# Minibinder variants against a streptococcal flagellar hook-associated protein

The binder covered a mostly helical surface of a flagellar hook-associated protein from Streptococcus, where aromatic and aliphatic side chains lay among polar and acidic ones. All structures and binding effects described here were computed, and only experiments could confirm them.

Target sequence: MNKEKKLDELREKEAGLFLQEERLLREKRLLENQKENFDWYRSEAQTQLWDSFESYPSSRIFFEQLYSEAFHESNIVSESFLDDLDEINLQKRKLEDDLNDIYHERIRINQTEDKVDGN

Starting binder, 68 residues: MSEELIKAIAEQMKGEGPDARGYEKVLRQAEAFLSKPEELKKRPLAKAYLEKQRGVFKSAIRDAELAN

Predicted complex (target, then binder):
Amino acid sequence: MNKEKKLDELREKEAGLFLQEERLLREKRLLENQKENFDWYRSEAQTQLWDSFESYPSSRIFFEQLYSEAFHESNIVSESFLDDLDEINLQKRKLEDDLNDIYHERIRINQTEDKVDGN
Amino acid sequence: MSEELIKAIAEQMKGEGPDARGYEKVLRQAEAFLSKPEELKKRPLAKAYLEKQRGVFKSAIRDAELAN
């Protein structure tokens, strides 16, 4: 395989990695927005459950149980967002490594004497 | 501690009565989340939590309306 054909293959691979990077960054942005919106919701909902003690004193034990359950369950949901963000960051590091491999392969090919067709 | 907290909350809410606007705000927020099914299909725990909270706040709104 001549030098120019190998460099063309690396260029195509690099273009595919940039597309993957764009998709990954878009996914990360969406996930961060979802987490922020969820955190806002749970803060507002916890406030309203707290205020419900004032509106329904005969249901105090019920609202205390709802408050505790909601707090615990919302923490599990928030942790699931963080786990997914960690996975995205791992994929981003792999993409960076793959791009670095392309860079080094390009240098290796350019340093290798090759019998280029007389153009 | 719970008794003192309930007493303080009741005194602070004196004169306001049941306020369905706060419940409606949280209900609308939960419904906004639930209206995005593509974002929730990978998040069954978030969906279940939001559906449960939607039911809680719908019941609170109904109770506040019946108290009027």

In the starting model, binder helices 2 and 4 supplied most of the interface. Binder residues V26, Q29, A30, Y49, L50 and Q53 gathered around target Y41, while binder K25, R43 and K52 formed salt bridges with target E44, D84 and E73, respectively. Each mutant was made from the best design so far and compared with it.

Mutant 1. F33→H in helix 2, together with A46→W in helix 4, scored below the starting design. Binder F33 had rested against target N37 and F38, and binder A46 had only grazed target V77. The mutant could not be placed reliably on the target, so its contacts were unknown. Histidine may have weakened the nonpolar packing, or tryptophan may have been too bulky, but the effects could not be separated. Neither edit was kept.

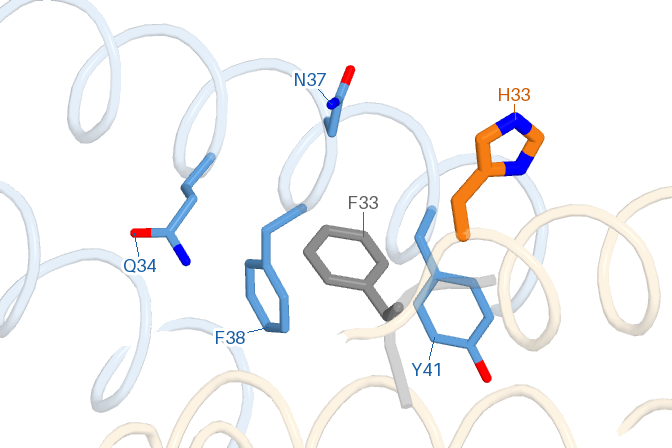
F33→H overlaid on the earlier pose, with the old side chain in gray, the new one in orange and target Q34, N37, F38 and Y41 in blue. Dashes in these pictures mark polar contacts in a single prediction; only those that persist from model to model count as bonds in the text.

Mutant 2. A46→S alone was predicted to diminish binding and was dropped. The alanine had sat just within reach of target V77, and the serine version gave no dependable binding arrangement. A hydroxyl is costly to bury beside a valine without a hydrogen-bond partner, which may explain the result.

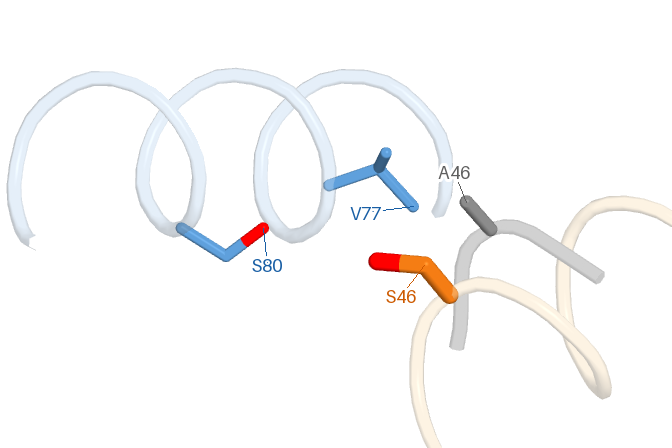
A46→S overlaid on the earlier pose, beside target V77 and S80.

Mutant 3. Combining G22→N in helix 2 with R43→Y in the loop before helix 4 gave a predicted loss. Binder G22 had scarcely met target Q48, whereas binder R43 had lain against target F81 and paired with target D84. The new contacts were uncertain. Tyrosine cannot supply the charge for that salt bridge, a plausible cause, although the asparagine may also have contributed. Both edits were discarded.

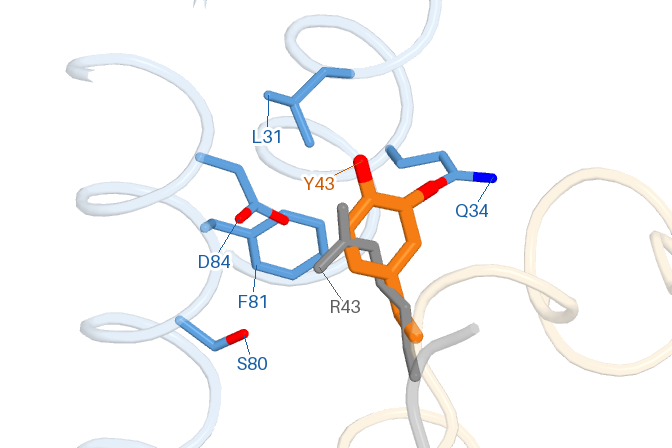
R43→Y with target L31, Q34, S80, F81 and D84.

Mutant 4. With R43→D in the loop and K52→N in helix 4, the binder scored below the starting design, which remained the best so far. The edits removed the positive charges that had paired with target D84 and E73, and no trustworthy placement emerged. Aspartate may also have been repelled by target D84, though neither edit was tested alone.

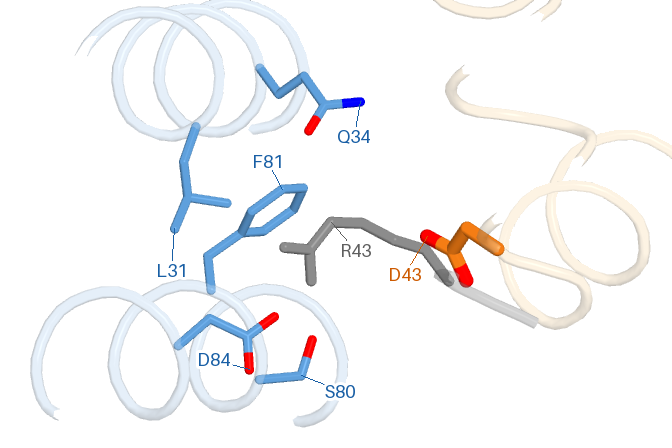
R43→D overlaid on the earlier pose, near target S80, F81 and D84.

Mutant 5. A60→L in helix 4 produced a large predicted gain. The alanine had made no consistent contact with the target, while the leucine reached target F63. Its longer, branched side chain probably buried aromatic surface that a methyl group could not cover, and leucine also sits well in a helix. This mutant became the best design so far, and L60 was carried forward.

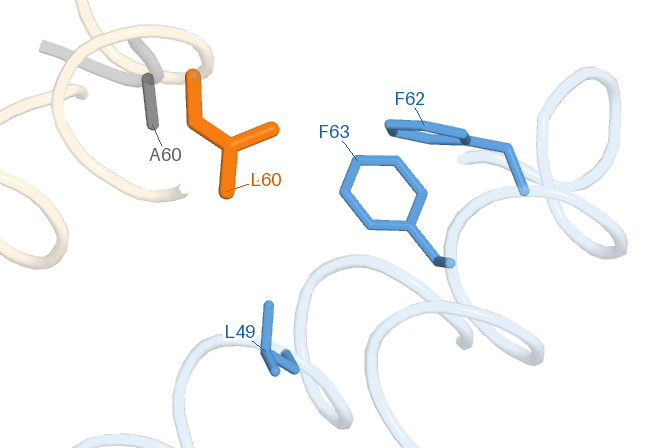
A60→L with target L49, F62 and F63.

Mutant 6. G22→K in helix 2 left predicted binding about the same. The lysine lay against target Q48, which the glycine had only brushed. A long, flexible side chain gives up freedom when it settles on a surface, and that cost may have offset the added contact. Glycine was retained.

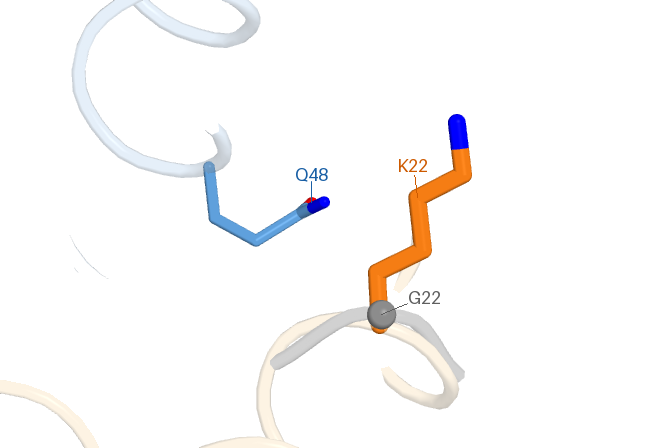
G22→K beside target Q48.

Mutant 7. Y23→R in helix 2 was predicted to diminish binding sharply. Binder Y23 had leaned on target Q48 and hydrogen-bonded to target S52. Arginine kept a hydrogen bond to S52 but lost the packing, and the salt bridges from binder K25 to target E44 and from binder K52 to target E69 also disappeared. The hydrogen bond alone therefore seemed insufficient, perhaps because the rigid ring helped seat the helix. The edit was rejected.

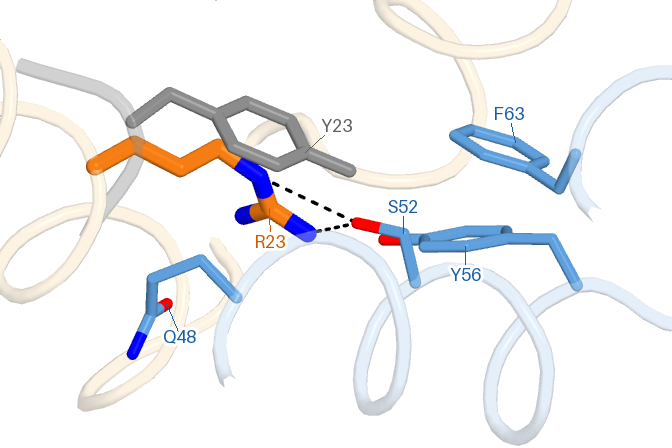
Y23→R with target Q48, S52, Y56 and F63.

Mutant 8. Y23→H, at the same position, scored far below the best design so far. Histidine touched target S52 and Y56, but kept neither the hydrogen bond to S52 nor the packing against target Q48. Elsewhere, binder R43 gained a hydrogen bond to target S80, while binder K25 lost its salt bridge to target E44 and binder F33 came away from target F38. Taken with the arginine result, this suggested that the site favored tyrosine's combination of a large ring and a far-reaching hydroxyl. Y23 stayed.

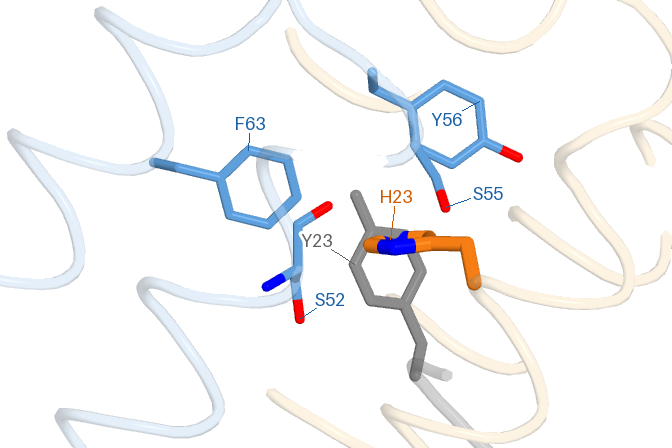
Y23→H with target S52, S55, Y56 and F63, the earlier binder overlaid on the new pose.

Mutant 9. L60→Q in helix 4 brought a large predicted loss. Where leucine had packed against target F63, glutamine only skimmed target F62 and F63. Glutamine has ample length but ends in a polar amide. Since both alanine and glutamine fared much worse than leucine, the position appeared to need reach and nonpolar character together. Leucine was kept.

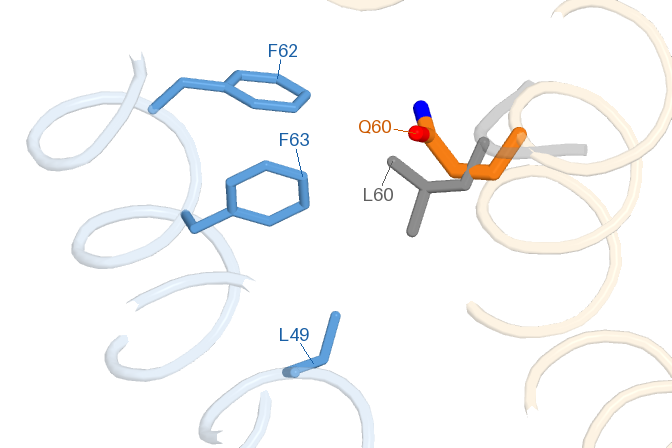
L60→Q with target L49, F62 and F63.

Mutant 10. The charge reversal E39→R in helix 3 was predicted to diminish binding greatly and was not adopted. In the best design so far, binder E39 had made only marginal contact with target Q34. Arginine formed a salt bridge with target D84, and the binder shifted on the target. The new pairing did not itself explain the loss, but the shift may have cost more across the interface than the salt bridge returned.

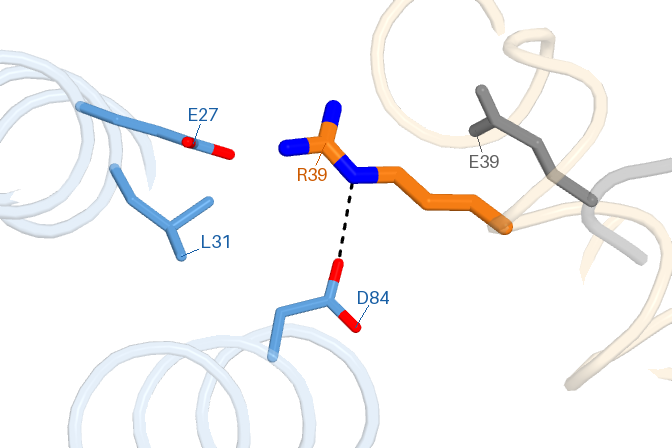
E39→R with target E27, L31 and D84, the earlier binder overlaid on the new pose.

Mutant 11. F33→Y in helix 2 and A46→L in helix 4 were together predicted to boost binding. Tyrosine preserved the ring's contacts with target N37, F38 and Y41 and added hydrogen bonding to the backbone of target Q34 and F38. Leucine fitted against target F38 and V77, where alanine had hardly reached V77. Binder Y49 lost contact with target A70. The added hydroxyl, the fuller nonpolar packing or both could have been responsible, and the two edits were carried forward together.

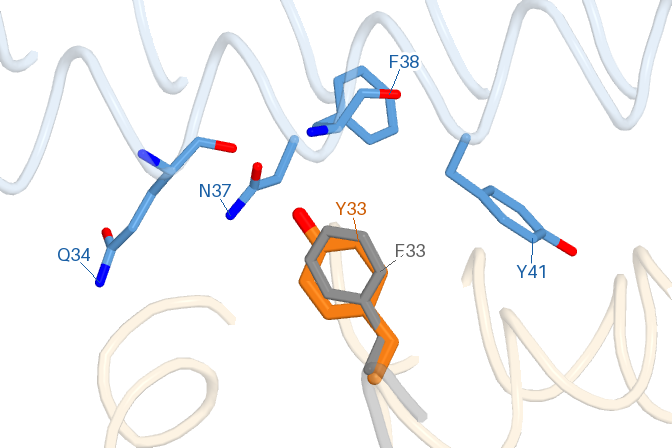
F33→Y with target Q34, N37, F38 and Y41.

Mutant 12. Q53→D in helix 4 led to a large predicted loss. Binder Q53 had belonged to the cluster around target Y41, and the aspartate version had no reliably modelled position on the target. Shortening the side chain may have removed that packing while putting a negative charge where water could not easily reach it. Glutamine remained in place.

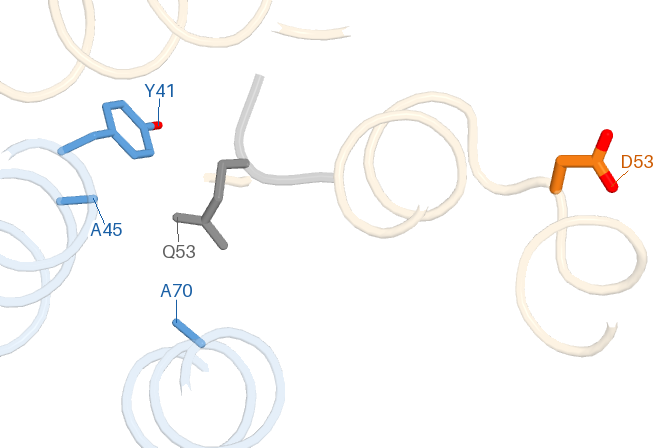
Q53→D overlaid on the earlier pose, near target Y41, A45 and A70.

Mutant 13. I9→L in helix 1 scored about level with the best design so far. Both side chains rested on target F62, so this contact seemed indifferent to where the nonpolar side chain branched. The design kept its isoleucine.

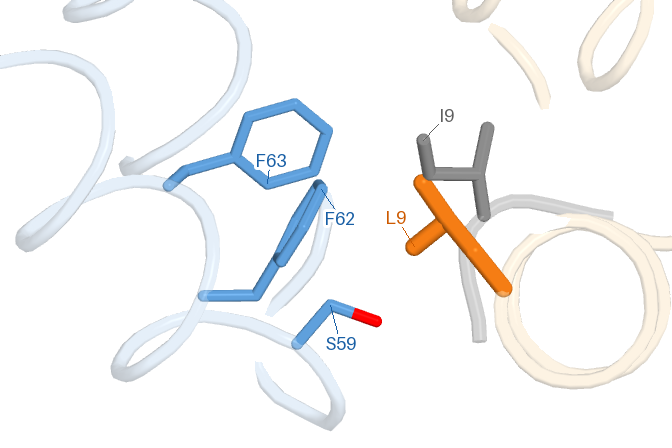
I9→L with target S59, F62 and F63.

Mutant 14. D63→I in helix 4 yielded a predicted gain. The aspartate had had no stable partner on the target, whereas isoleucine settled against target F62, about one helical turn from binder L60. Helix 1 also engaged further: the backbone of binder Q12 hydrogen-bonded to target S58, and binder M13 met target S59 and F63. Replacing a charge with a nonpolar group probably extended the hydrophobic patch and may have helped helix 1 settle. The edit joined the best design so far.

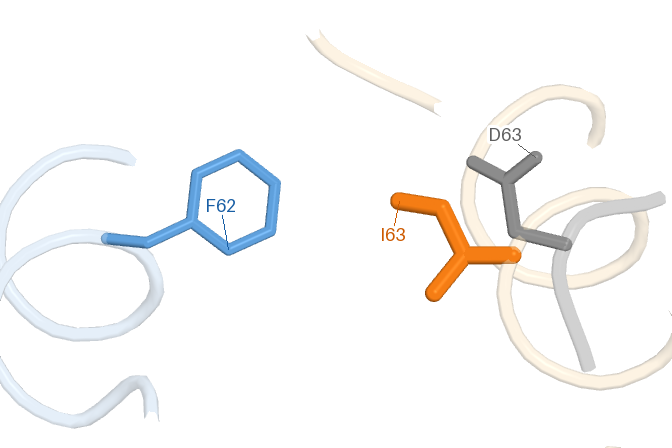
D63→I beside target F62.

Mutant 15. Y33→R in helix 2 made no appreciable difference to predicted binding. Tyrosine had contacted target N37, F38 and Y41 and hydrogen-bonded to the F38 backbone. Arginine stayed against Y41 and hydrogen-bonded to N37 instead, while binder Q29 lost contact with target W40. An aromatic ring thus seemed dispensable here when another long side chain offered both packing and a hydrogen bond. Tyrosine was retained.

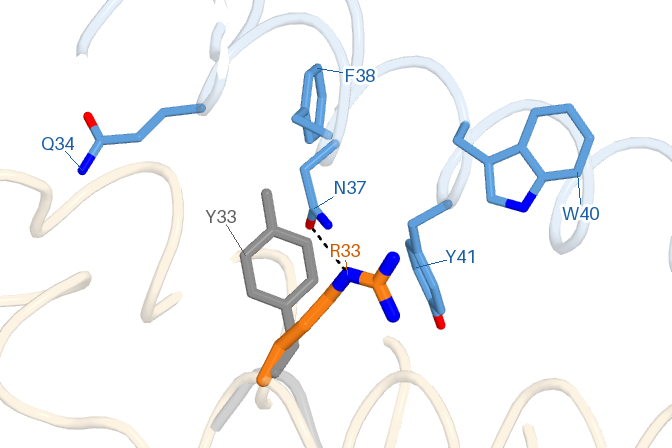
Y33→R with target Q34, N37, F38, W40 and Y41.

Mutant 16. Pairing D19→E in the loop before helix 2 with A30→L within that helix left predicted binding essentially unchanged. Binder residue 19 hydrogen-bonded to target Y56 through its own backbone with either side chain. Binder A30 had touched target Y41, but leucine found no lasting contact. Binder V26 and Y49 also parted from target Y41, and binder Y33 lost its hydrogen bond to the target F38 backbone, while binder Q29 gained contact with target E44. The contacts did not explain why these losses cost so little. Neither edit was kept.

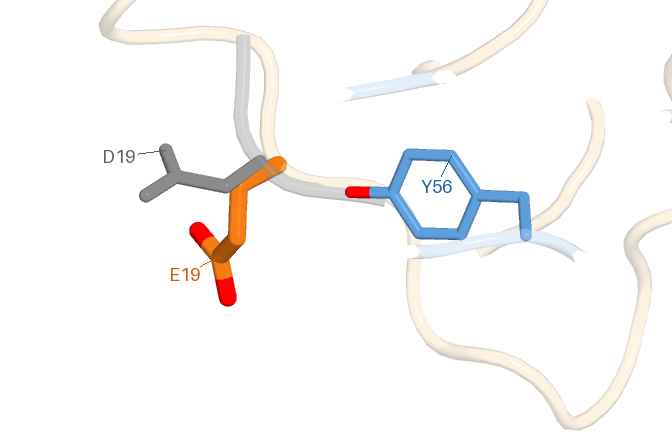
D19→E beside target Y56.

The best design overall was mutant 14, which carried F33→Y, A46→L, A60→L and D63→I. It scored far above the starting design, and its interface was predicted with confidence.

Final sequence: MSEELIKAIAEQMKGEGPDARGYEKVLRQAEAYLSKPEELKKRPLLKAYLEKQRGVFKSLIRIAELAN

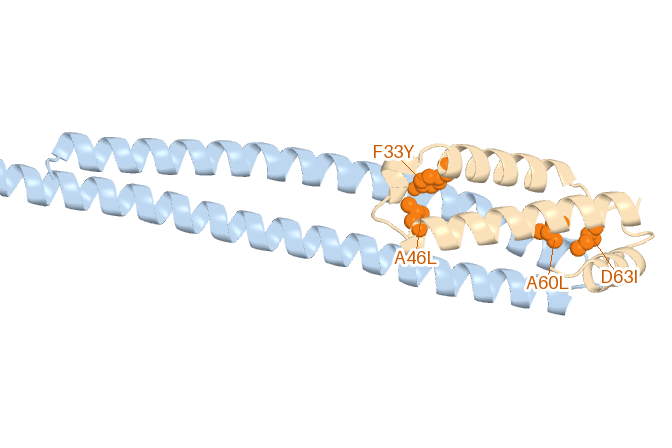
The final complex, with the target in pale blue, the binder in pale orange and the side chains that differ from the start as orange spheres.

The predictions favored a binder that covered target F62 and F63 with sizeable nonpolar side chains. Leucine at binder position 60 had the strongest support, followed by isoleucine at 63, while either served at 9. Near target F38 and V77, binder L46 and Y33 were favored as a pair, although arginine did about as well at 33. The models also preferred tyrosine at binder 23, facing target S52, and glutamine at 53, against target Y41. Binder Y49 and F57 supplied further aromatic packing but were never varied. Positive side chains at binder 25, 43 and 52 matched target E44, D84 and the E69/E73 pair, though no single edit isolated their value.

The predictions disfavored alanine or glutamine at binder 60, serine at 46, aspartate at 53, arginine or histidine at 23, and arginine at 39. An added contact was not enough on its own, and every predicted gain included a larger nonpolar side chain meeting a hydrophobic patch on the target.